The target is protease synthase and sporulation negative regulatory protein PAI 1.

Target sequence: MSEPVIRPARPDDAAALAVLGRQTFIDTFVTGFGIPYPTADLTMFLDASFNAEAITKKLAEPGAAWWVAEREGELLAFANAGPNTLPHPDGRASHAELRRLYVGKQAQGLGLGTKLLKISLDWMEAHSDGPLWIGVWSGNLKAQKLYAAYGFEKAGEYQYPVGAWMDDEFILRRG

Starting minibinder: SKAFEQFIEQFEQILEMFFRILERIFKYFERKLKQGGSEEDFKEFLDLLERAFKAFFKKLEKLFEDAQ

Computed backbone of the complex, before any changes:
């Protein structure tokens, strides 16, 4: 019953972040949205993206920032922002991108998504020399509505690979 | 009514999501065909379609149940 605490991520969060990220991806995109990723492609993507070594490297990325929501030693949610990587023609690496904002299934309804978004946007505004950028799956209308409430608008599209499978993503821009 | 408008909005969202997923399944299979294509690729394609339809009808069933 304690309130979750939001804090910067630490290197020793990497294993827990990998578990949370993997399960949240499955719960959101596979179970929730029902995207029928080919099994081999999904497995390869999850294993490469959400393991302790991969997360450790991402936590150490220059210019990136990570936040976690924690309660009683358990990570409930996380957000990650850093230099822009989205392939919009007006985008530059000196701009800031919100790369992931994951709230675990069991932590839904606690307002953590909005809290993490606000903290991430404050950081991004302080570190971007131009617009702020978000990539979001084209079918994730709930997230798109949330980002629109914070001033983001669709500026482009790109494809995000899950192995050989390509998810259609929208590029959202603020500023 | 607000309840009816919410139902229609959710129905349209489920349809749009389904059609986007179908497009990705066909594009994925098209890419496999360009790489030579095999009987195993076609079986995978049929499996992906089946899973997409099951997810779609499960979402519709829940929508109609919630509208009761």
């Amino acid at each position: 019953m304690s309130e979750p605490v939001i804090r910067p991520a630490r290197p020793d969060d990497a294993a827990a972040l990998a578990v949370l990220g993997r399960q949240t991806f499955i719960d959101t995109f596979v179970t929730g949205f029902g995207i029928p990723y080919p099994t081999a492609d999904l497995t390869m993507f999850l294993d490469a993206s959400f393991n302790a070594e991969a997360i450790t490297k991402k936590l150490a990325e220059p210019g990136a920032a990570w936040w976690v929501a924690e309660r009683e030693g358990e990570l409930l949610a996380f957000a990650n922002a850093g230099p822009n990587t989205l392939p919009h023609p007006d985008g530059r690496a000196s701009h800031a991108e919100l790369r992931r904002l994951y709230v675990g299934k069991q932590a839904q309804g606690l307002g953590l998504g909005t809290k993490l978004l606000k903290i991430s946007l404050d950081w991004m505004e302080a570190h971007s020399d131009g617009p702020l950028w978000i990539g979001v799956w084209s079918g994730n209308l709930k997230a798109q509505k949330l980002y629109a409430a914070y001033g983001f608008e669709k500026a482009g599209e790109y494809q995000y690979p899950v192995g050989a499978w390509m998810d259609d993503e929208f590029i959202l821009r603020r500023g | 009514s607000k309840a009816f408008e919410q139902f229609i909005e959710q129905f349209e969202q489920i349809l749009e999501m389904f059609f986007r997923i179908l497009e990705r399944i066909f594009k994925y299979f098209e890419r496999k065909l360009k790489q030579g294509g095999s009987e195993e690729d076609f079986k995978e394609f049929l499996d992906l379609l089946e899973r997409a339809f099951k997810a779609f009808f499960k979402k519709l069933e829940k929508l109609f149940e919630d509208a009761q």

All structures and outcomes here are computed predictions, not measurements.

## Candidate 1

Should Arg20→Glu + Glu44→Gln be avoided?

Result: Yes, predicted binding drops, and the starting design remains the incumbent. On the binder's first helix, Arg20 rests against target Ser138. Glu20 hydrogen-bonds to that serine but brings a negative charge near target Asp168. On the second helix, Gln44 removes a similar repulsion with target Asp41. The two effects cannot be separated.

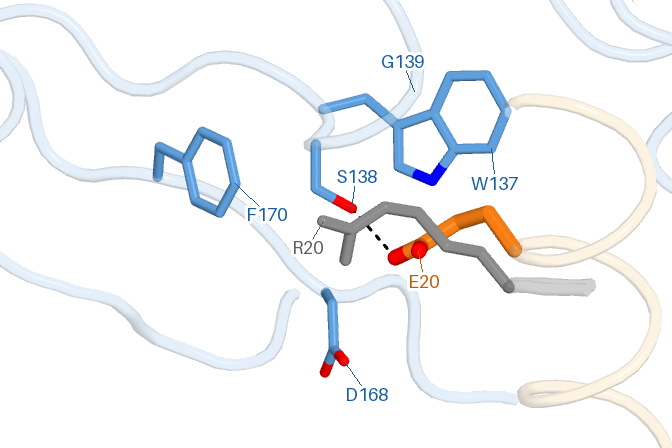
Arg20→Glu near target Ser138 and Asp168, with the old side chain gray, the new one orange and target residues blue. Throughout, dashed lines are the polar contacts of just the one model drawn; a bond that most other predictions lack is treated as absent in the text.

## Candidate 2

Say we put Gln13→Glu into the binder. Gain, loss, or no real change in binding?

Result: A large predicted gain, and this design becomes the incumbent. The first-helix residue keeps its contact with target Leu141 and adds a salt bridge to target Lys145, which already pairs with binder Glu9. Glutamate is about the size of glutamine, so it probably supplies a complementary charge without spoiling the fit.

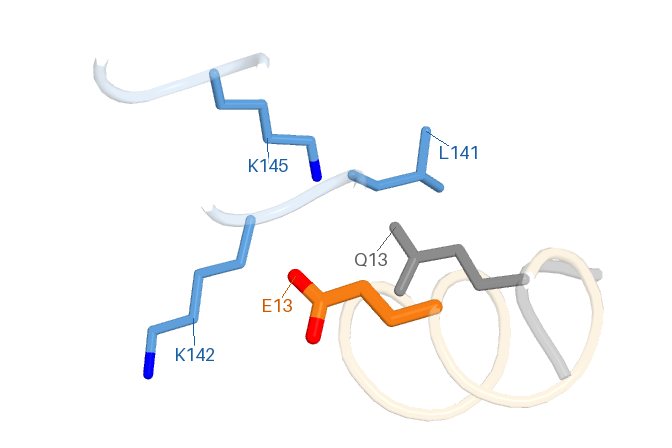
Gln13→Glu beside target Leu141, Lys142 and Lys145.

## Candidate 3

True or false: Arg20→Gln + Ile25→Leu strengthens binding to the target.

Result: False; modelled binding is far weaker than the Glu13 incumbent's. Binder Gln20 hydrogen-bonds to target Ser138 but gives up arginine's contact with Gly139. Further along the first helix, Ile25 touches target Pro36 and Trp165, whereas the differently branched leucine reaches only Trp165. Either change could be responsible.

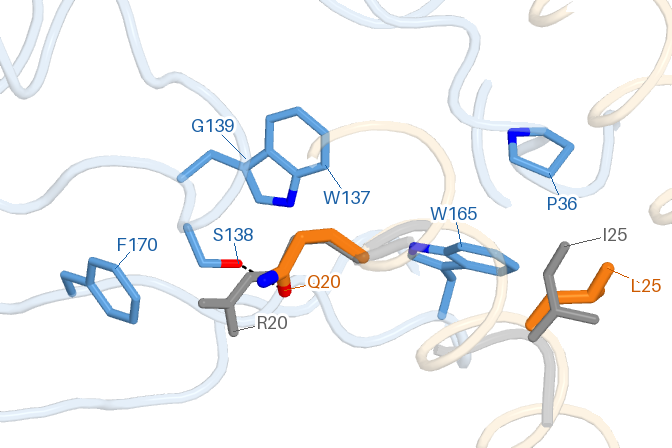
Arg20→Gln + Ile25→Leu with target Pro36, Ser138, Gly139 and Trp165.

## Candidate 4

Should Glu13→Lys + Arg51→Glu be avoided?

Result: Yes, computed binding falls. Binder Lys13 still meets target Leu141, but both Glu13's and Glu9's salt bridges to target Lys145 disappear. On the binder's second helix, Glu51 loses arginine's hydrogen bonds to the backbone of target Pro36 and Tyr37, as expected of a side chain that cannot donate them. Both charge reversals plausibly contribute.

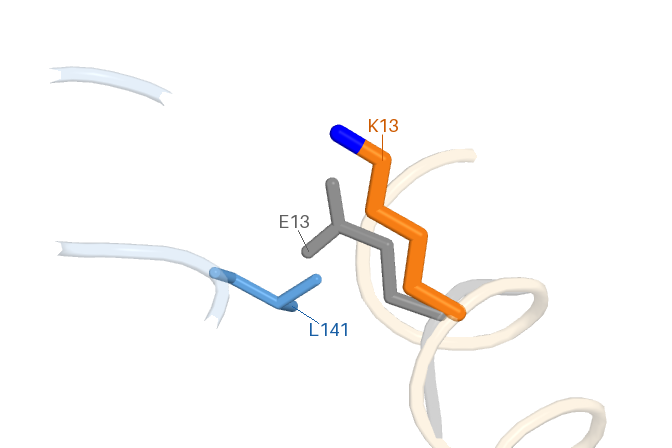
Glu13→Lys beside target Leu141, with the old binder laid onto the new pose.

## Candidate 5

Say we make Arg20→Gln alone. Gain, loss, or no real change?

Result: A large predicted loss, so this change could account for candidate 3 without Leu25. Binder Gln20 again gains a hydrogen bond to target Ser138 and loses Gly139, while binder Glu23 ends up near the like-charged target Asp168. Arginine's reach may matter. Charge alone is an incomplete explanation, since the pair containing Glu20 suffers less, albeit in the starting design.

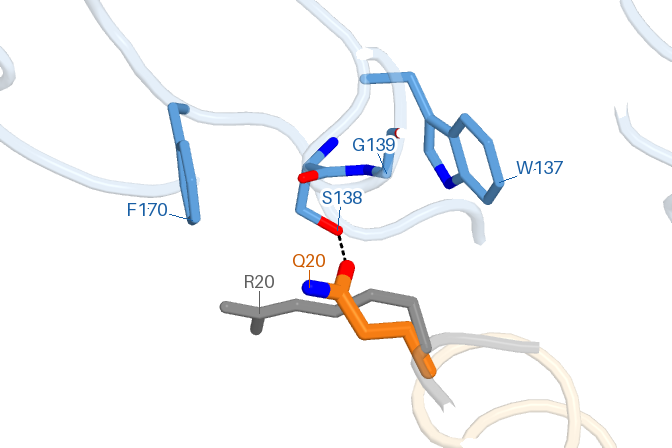
Arg20→Gln among target Trp137, Ser138, Gly139 and Phe170.

## Candidate 6

True or false: Arg24→Lys strengthens binding.

Result: False; predicted binding gets much weaker. On the first helix, Arg24 lies against target Trp165 and Met166, hydrogen-bonds to the Met166 backbone and forms a salt bridge with Asp168. Lysine keeps both polar links, so these do not explain the drop. Lost packing, including that of binder Ile21 on target Trp137, may play a part.

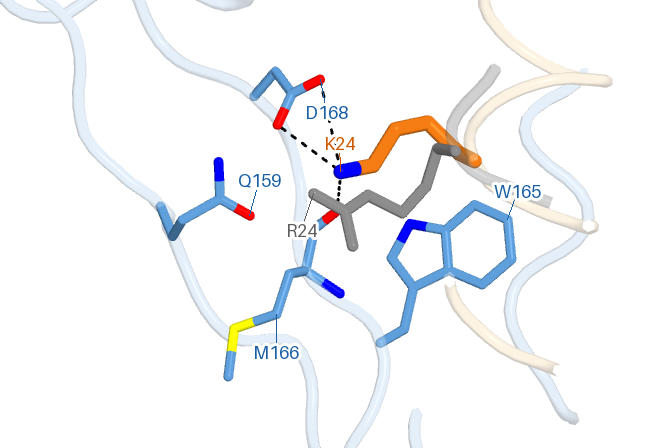
Arg24→Lys with target Trp165, Met166 and Asp168.

## Candidate 7

Should Glu44→Tyr be avoided?

Result: Yes, binding is expected to drop. Either side chain at this second-helix position only grazes target Pro38, so the ring adds little. Meanwhile, binder Ile25 loses target Pro36 and Trp165, and binder Tyr28 loses target Pro38. The cost therefore seems indirect, paid in first-helix packing.

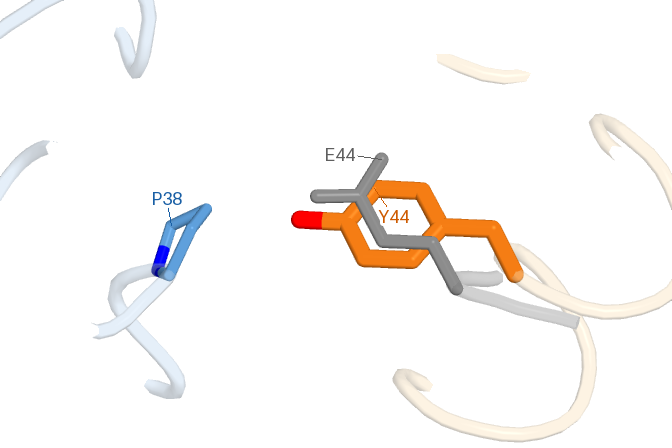
Glu44→Tyr near target Pro38.

## Candidate 8

Say we introduce Glu12→Gln + Leu48→Tyr. Gain, loss, or no real change?

Result: A large computed loss, and the binder can no longer be placed reliably. In the incumbent, first-helix Glu12 only brushes target Leu141, while second-helix Leu48 nestles against target Pro36, Pro38 and Trp165. Tyrosine may be too bulky there, though neither change is tested alone.

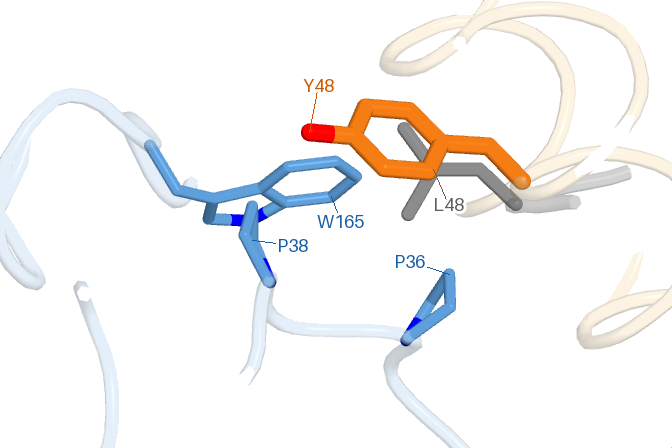
Leu48→Tyr with target Pro36, Pro38 and Trp165.

## Candidate 9

True or false: Ile21→Gln + Arg24→Met strengthens binding.

Result: False; modelled binding weakens sharply. First-helix Ile21 sits against target Gly34, Ile35, Pro36 and Trp137. Glutamine keeps most of this and hydrogen-bonds to the target's Phe33 backbone, but puts a polar group in a largely hydrophobic patch. Binder Met24 packs around target Trp137 and Trp165 without arginine's hydrogen bond or salt bridge. Either mismatch in polarity could be costly.

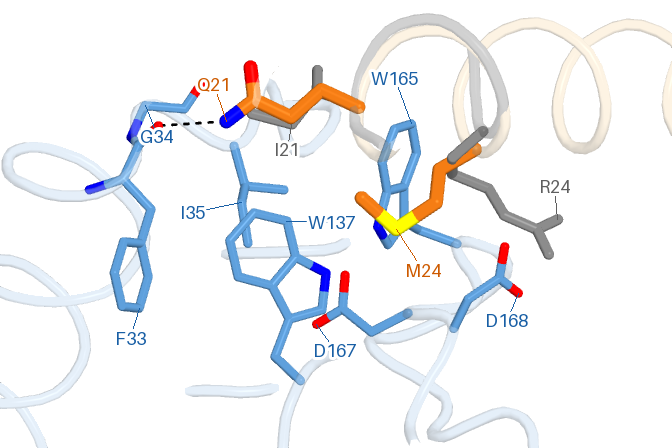
Ile21→Gln + Arg24→Met among target Phe33, Ile35, Trp137, Trp165 and Asp168.

## Candidate 10

Should Ile25→Tyr + Tyr28→Met be avoided?

Result: Yes, predicted binding falls steeply, leaving no trustworthy bound arrangement. In the incumbent, these first-helix neighbours share target Trp165, with Ile25 also touching target Pro36 and Tyr28 touching target Pro38. Moving the aromatic bulk by one helical turn may spoil the fit against these rings.

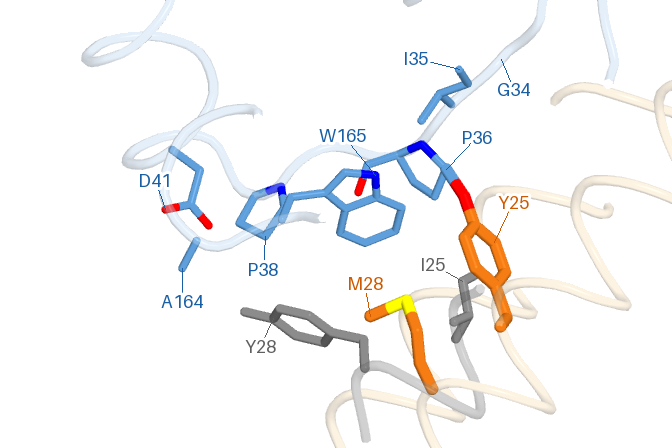
Ile25→Tyr + Tyr28→Met with target Pro36, Pro38 and Trp165.

## Candidate 11

Say we build in Lys59→Ser. Gain, loss, or no real change?

Result: A predicted loss. On the second helix, Lys59 leans on target Phe33 and hydrogen-bonds to its backbone. Serine makes no lasting contact, probably because it is too short. Binder Met17 also loses its hold on that phenylalanine.

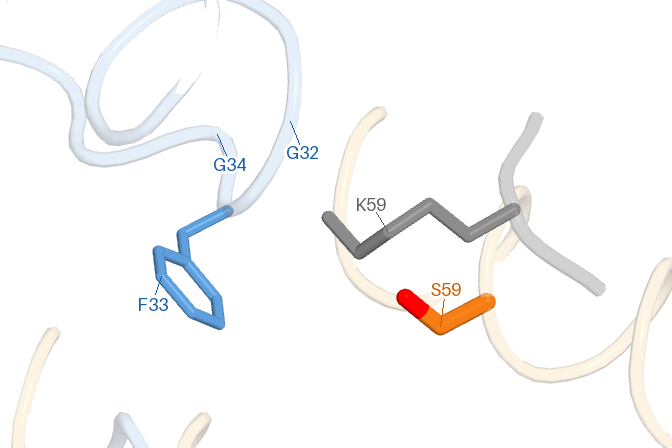
Lys59→Ser near target Gly32, Phe33 and Gly34.

## Candidate 12

True or false: Arg24→Phe + Ala52→Ile strengthens binding.

Result: False; computed binding is much weaker, and the binder's placement is too uncertain to read new contacts. Phenylalanine cannot reproduce binder Arg24's polar links to target Met166 and Asp168. Second-helix Ala52 hardly meets target Pro36, and whether isoleucine fits there is unclear.

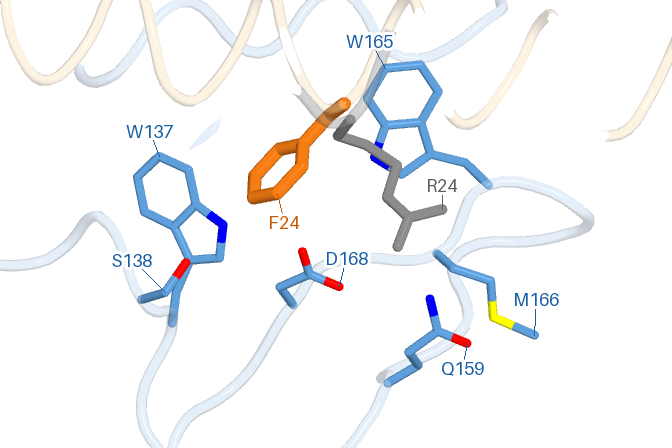
Arg24→Phe with target Trp137, Trp165, Met166 and Asp168.

## Candidate 13

Should Arg24→Phe on its own be avoided?

Result: Yes, predicted binding drops greatly even without Ile52. The ring contacts target Trp137, Trp165 and Asp168, but arginine's hydrogen bond and salt bridge are gone, and binder Ile21 loses target Trp137. Together with the Met24 variant, this suggests that packing alone is not enough here.

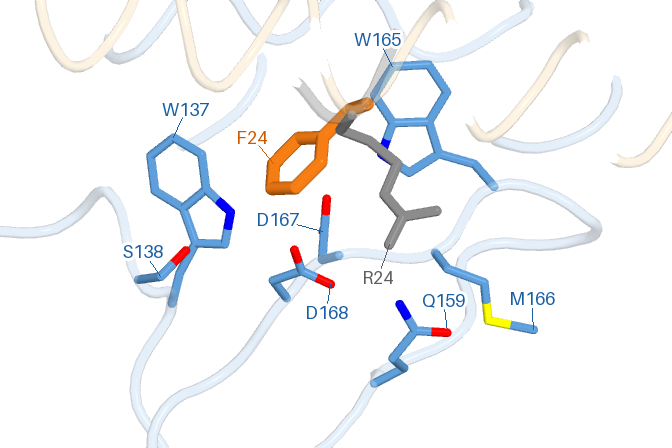
Arg24→Phe among target Trp137, Trp165, Asp167 and Asp168.

## Candidate 14

Say we make Ile21→Ala. Gain, loss, or no real change?

Result: A large modelled loss, with no dependable structure for the complex. Alanine's methyl group probably cannot fill the space isoleucine occupies between target Trp137 and the Gly34 to Pro36 loop. That points to binder Ile21 as a hydrophobic anchor.

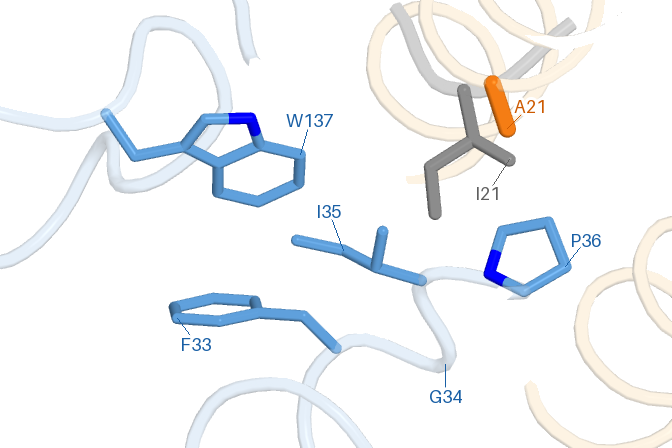
Ile21→Ala with target Gly34, Ile35, Pro36 and Trp137.

## Candidate 15

True or false: Met17→Leu + Lys59→Ser strengthens binding.

Result: False; expected binding is far weaker. First-helix Leu17 touches target Phe33 and Trp137, as methionine does, while binder Ser59 again lets go of Phe33. The drop exceeds that for Ser59 alone, suggesting that leucine adds a cost, although its own contacts do not show why.

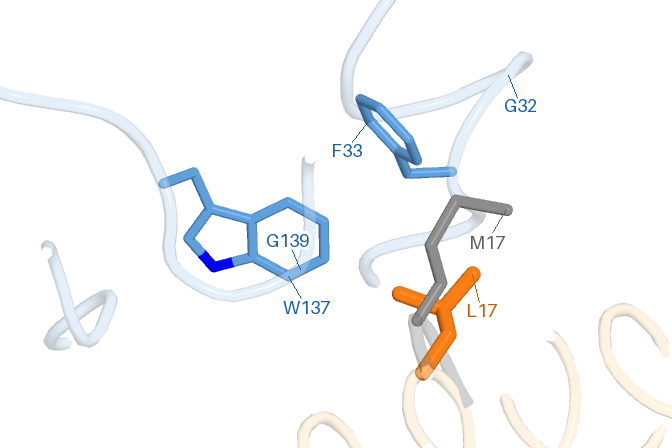
Met17→Leu beside target Phe33 and Trp137.

## Candidate 16

Should Arg24→Gln + Lys59→His be avoided?

Result: No, the pair boosts predicted binding and joins Glu13 in the new incumbent. Binder Gln24 gives up the salt bridge and the Met166 contacts on the target, but stays against Trp165 and hydrogen-bonds to Trp137, Asp167 and the Asp168 backbone. Its amide both donates and accepts hydrogen bonds, which may suit this site better than lysine, methionine or phenylalanine does. Binder His59 keeps lysine's contacts with target Phe33 and adds a hydrogen bond to the Gly32 backbone. Neither change is tested alone, so the credit belongs to the pair.

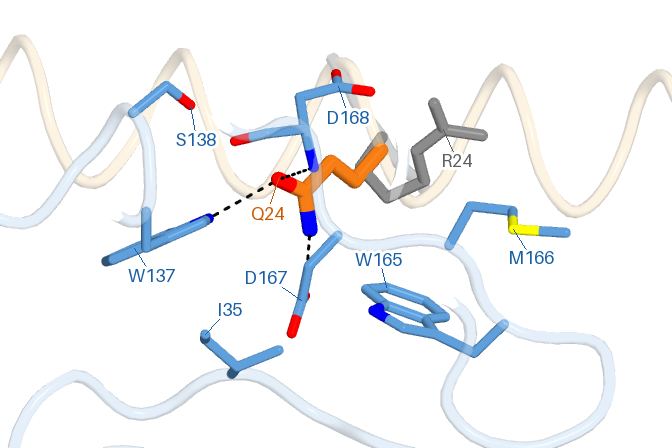
Arg24→Gln among target Trp137, Trp165, Asp167 and Asp168.

## What the target wants

The best design carries Gln13→Glu + Arg24→Gln + Lys59→His. Its interface is confidently modelled, and it is predicted to bind far better than the start.

Final sequence: SKAFEQFIEQFEEILEMFFRILEQIFKYFERKLKQGGSEEDFKEFLDLLERAFKAFFKHLEKLFEDAQ

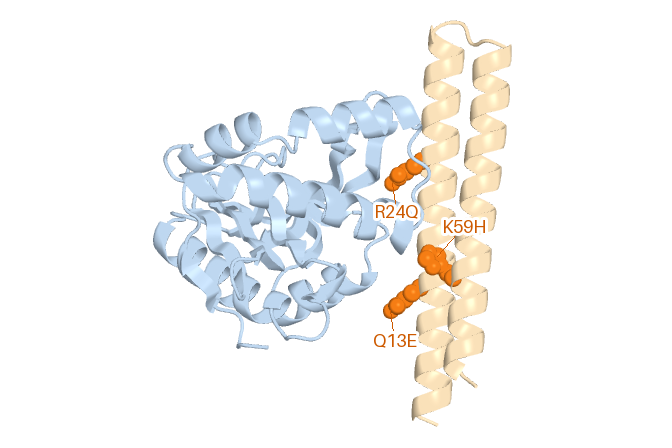
The whole final complex, with the target pale blue, the binder pale orange and side chains that differ from the start as orange spheres.

The predictions favor a closely fitted hydrophobic centre: binder Met17 against target Phe33 and Trp137, binder Ile21 against target Ile35, Pro36 and Trp137, and binder Ile25, Tyr28 and Leu48 over the patch formed by target Pro36, Pro38 and Trp165.

Around it, they favor acidic residues at binder positions 9 and 13 facing target Lys145, arginine at 20 beside target Ser138, and hydrogen-bond donors at 51 and 59 long enough to reach the target backbone between Gly32 and Tyr37. Position 24 does best with glutamine's hydrogen bonds, at least when paired with His59.

They disfavor alanine at 21, serine at 59, glutamine at 20, tyrosine at 44, and lysine or phenylalanine at 24. Tyrosine at 25 or 48 and charge reversals at 13, 20 or 51 also look risky, though that evidence comes only from paired changes.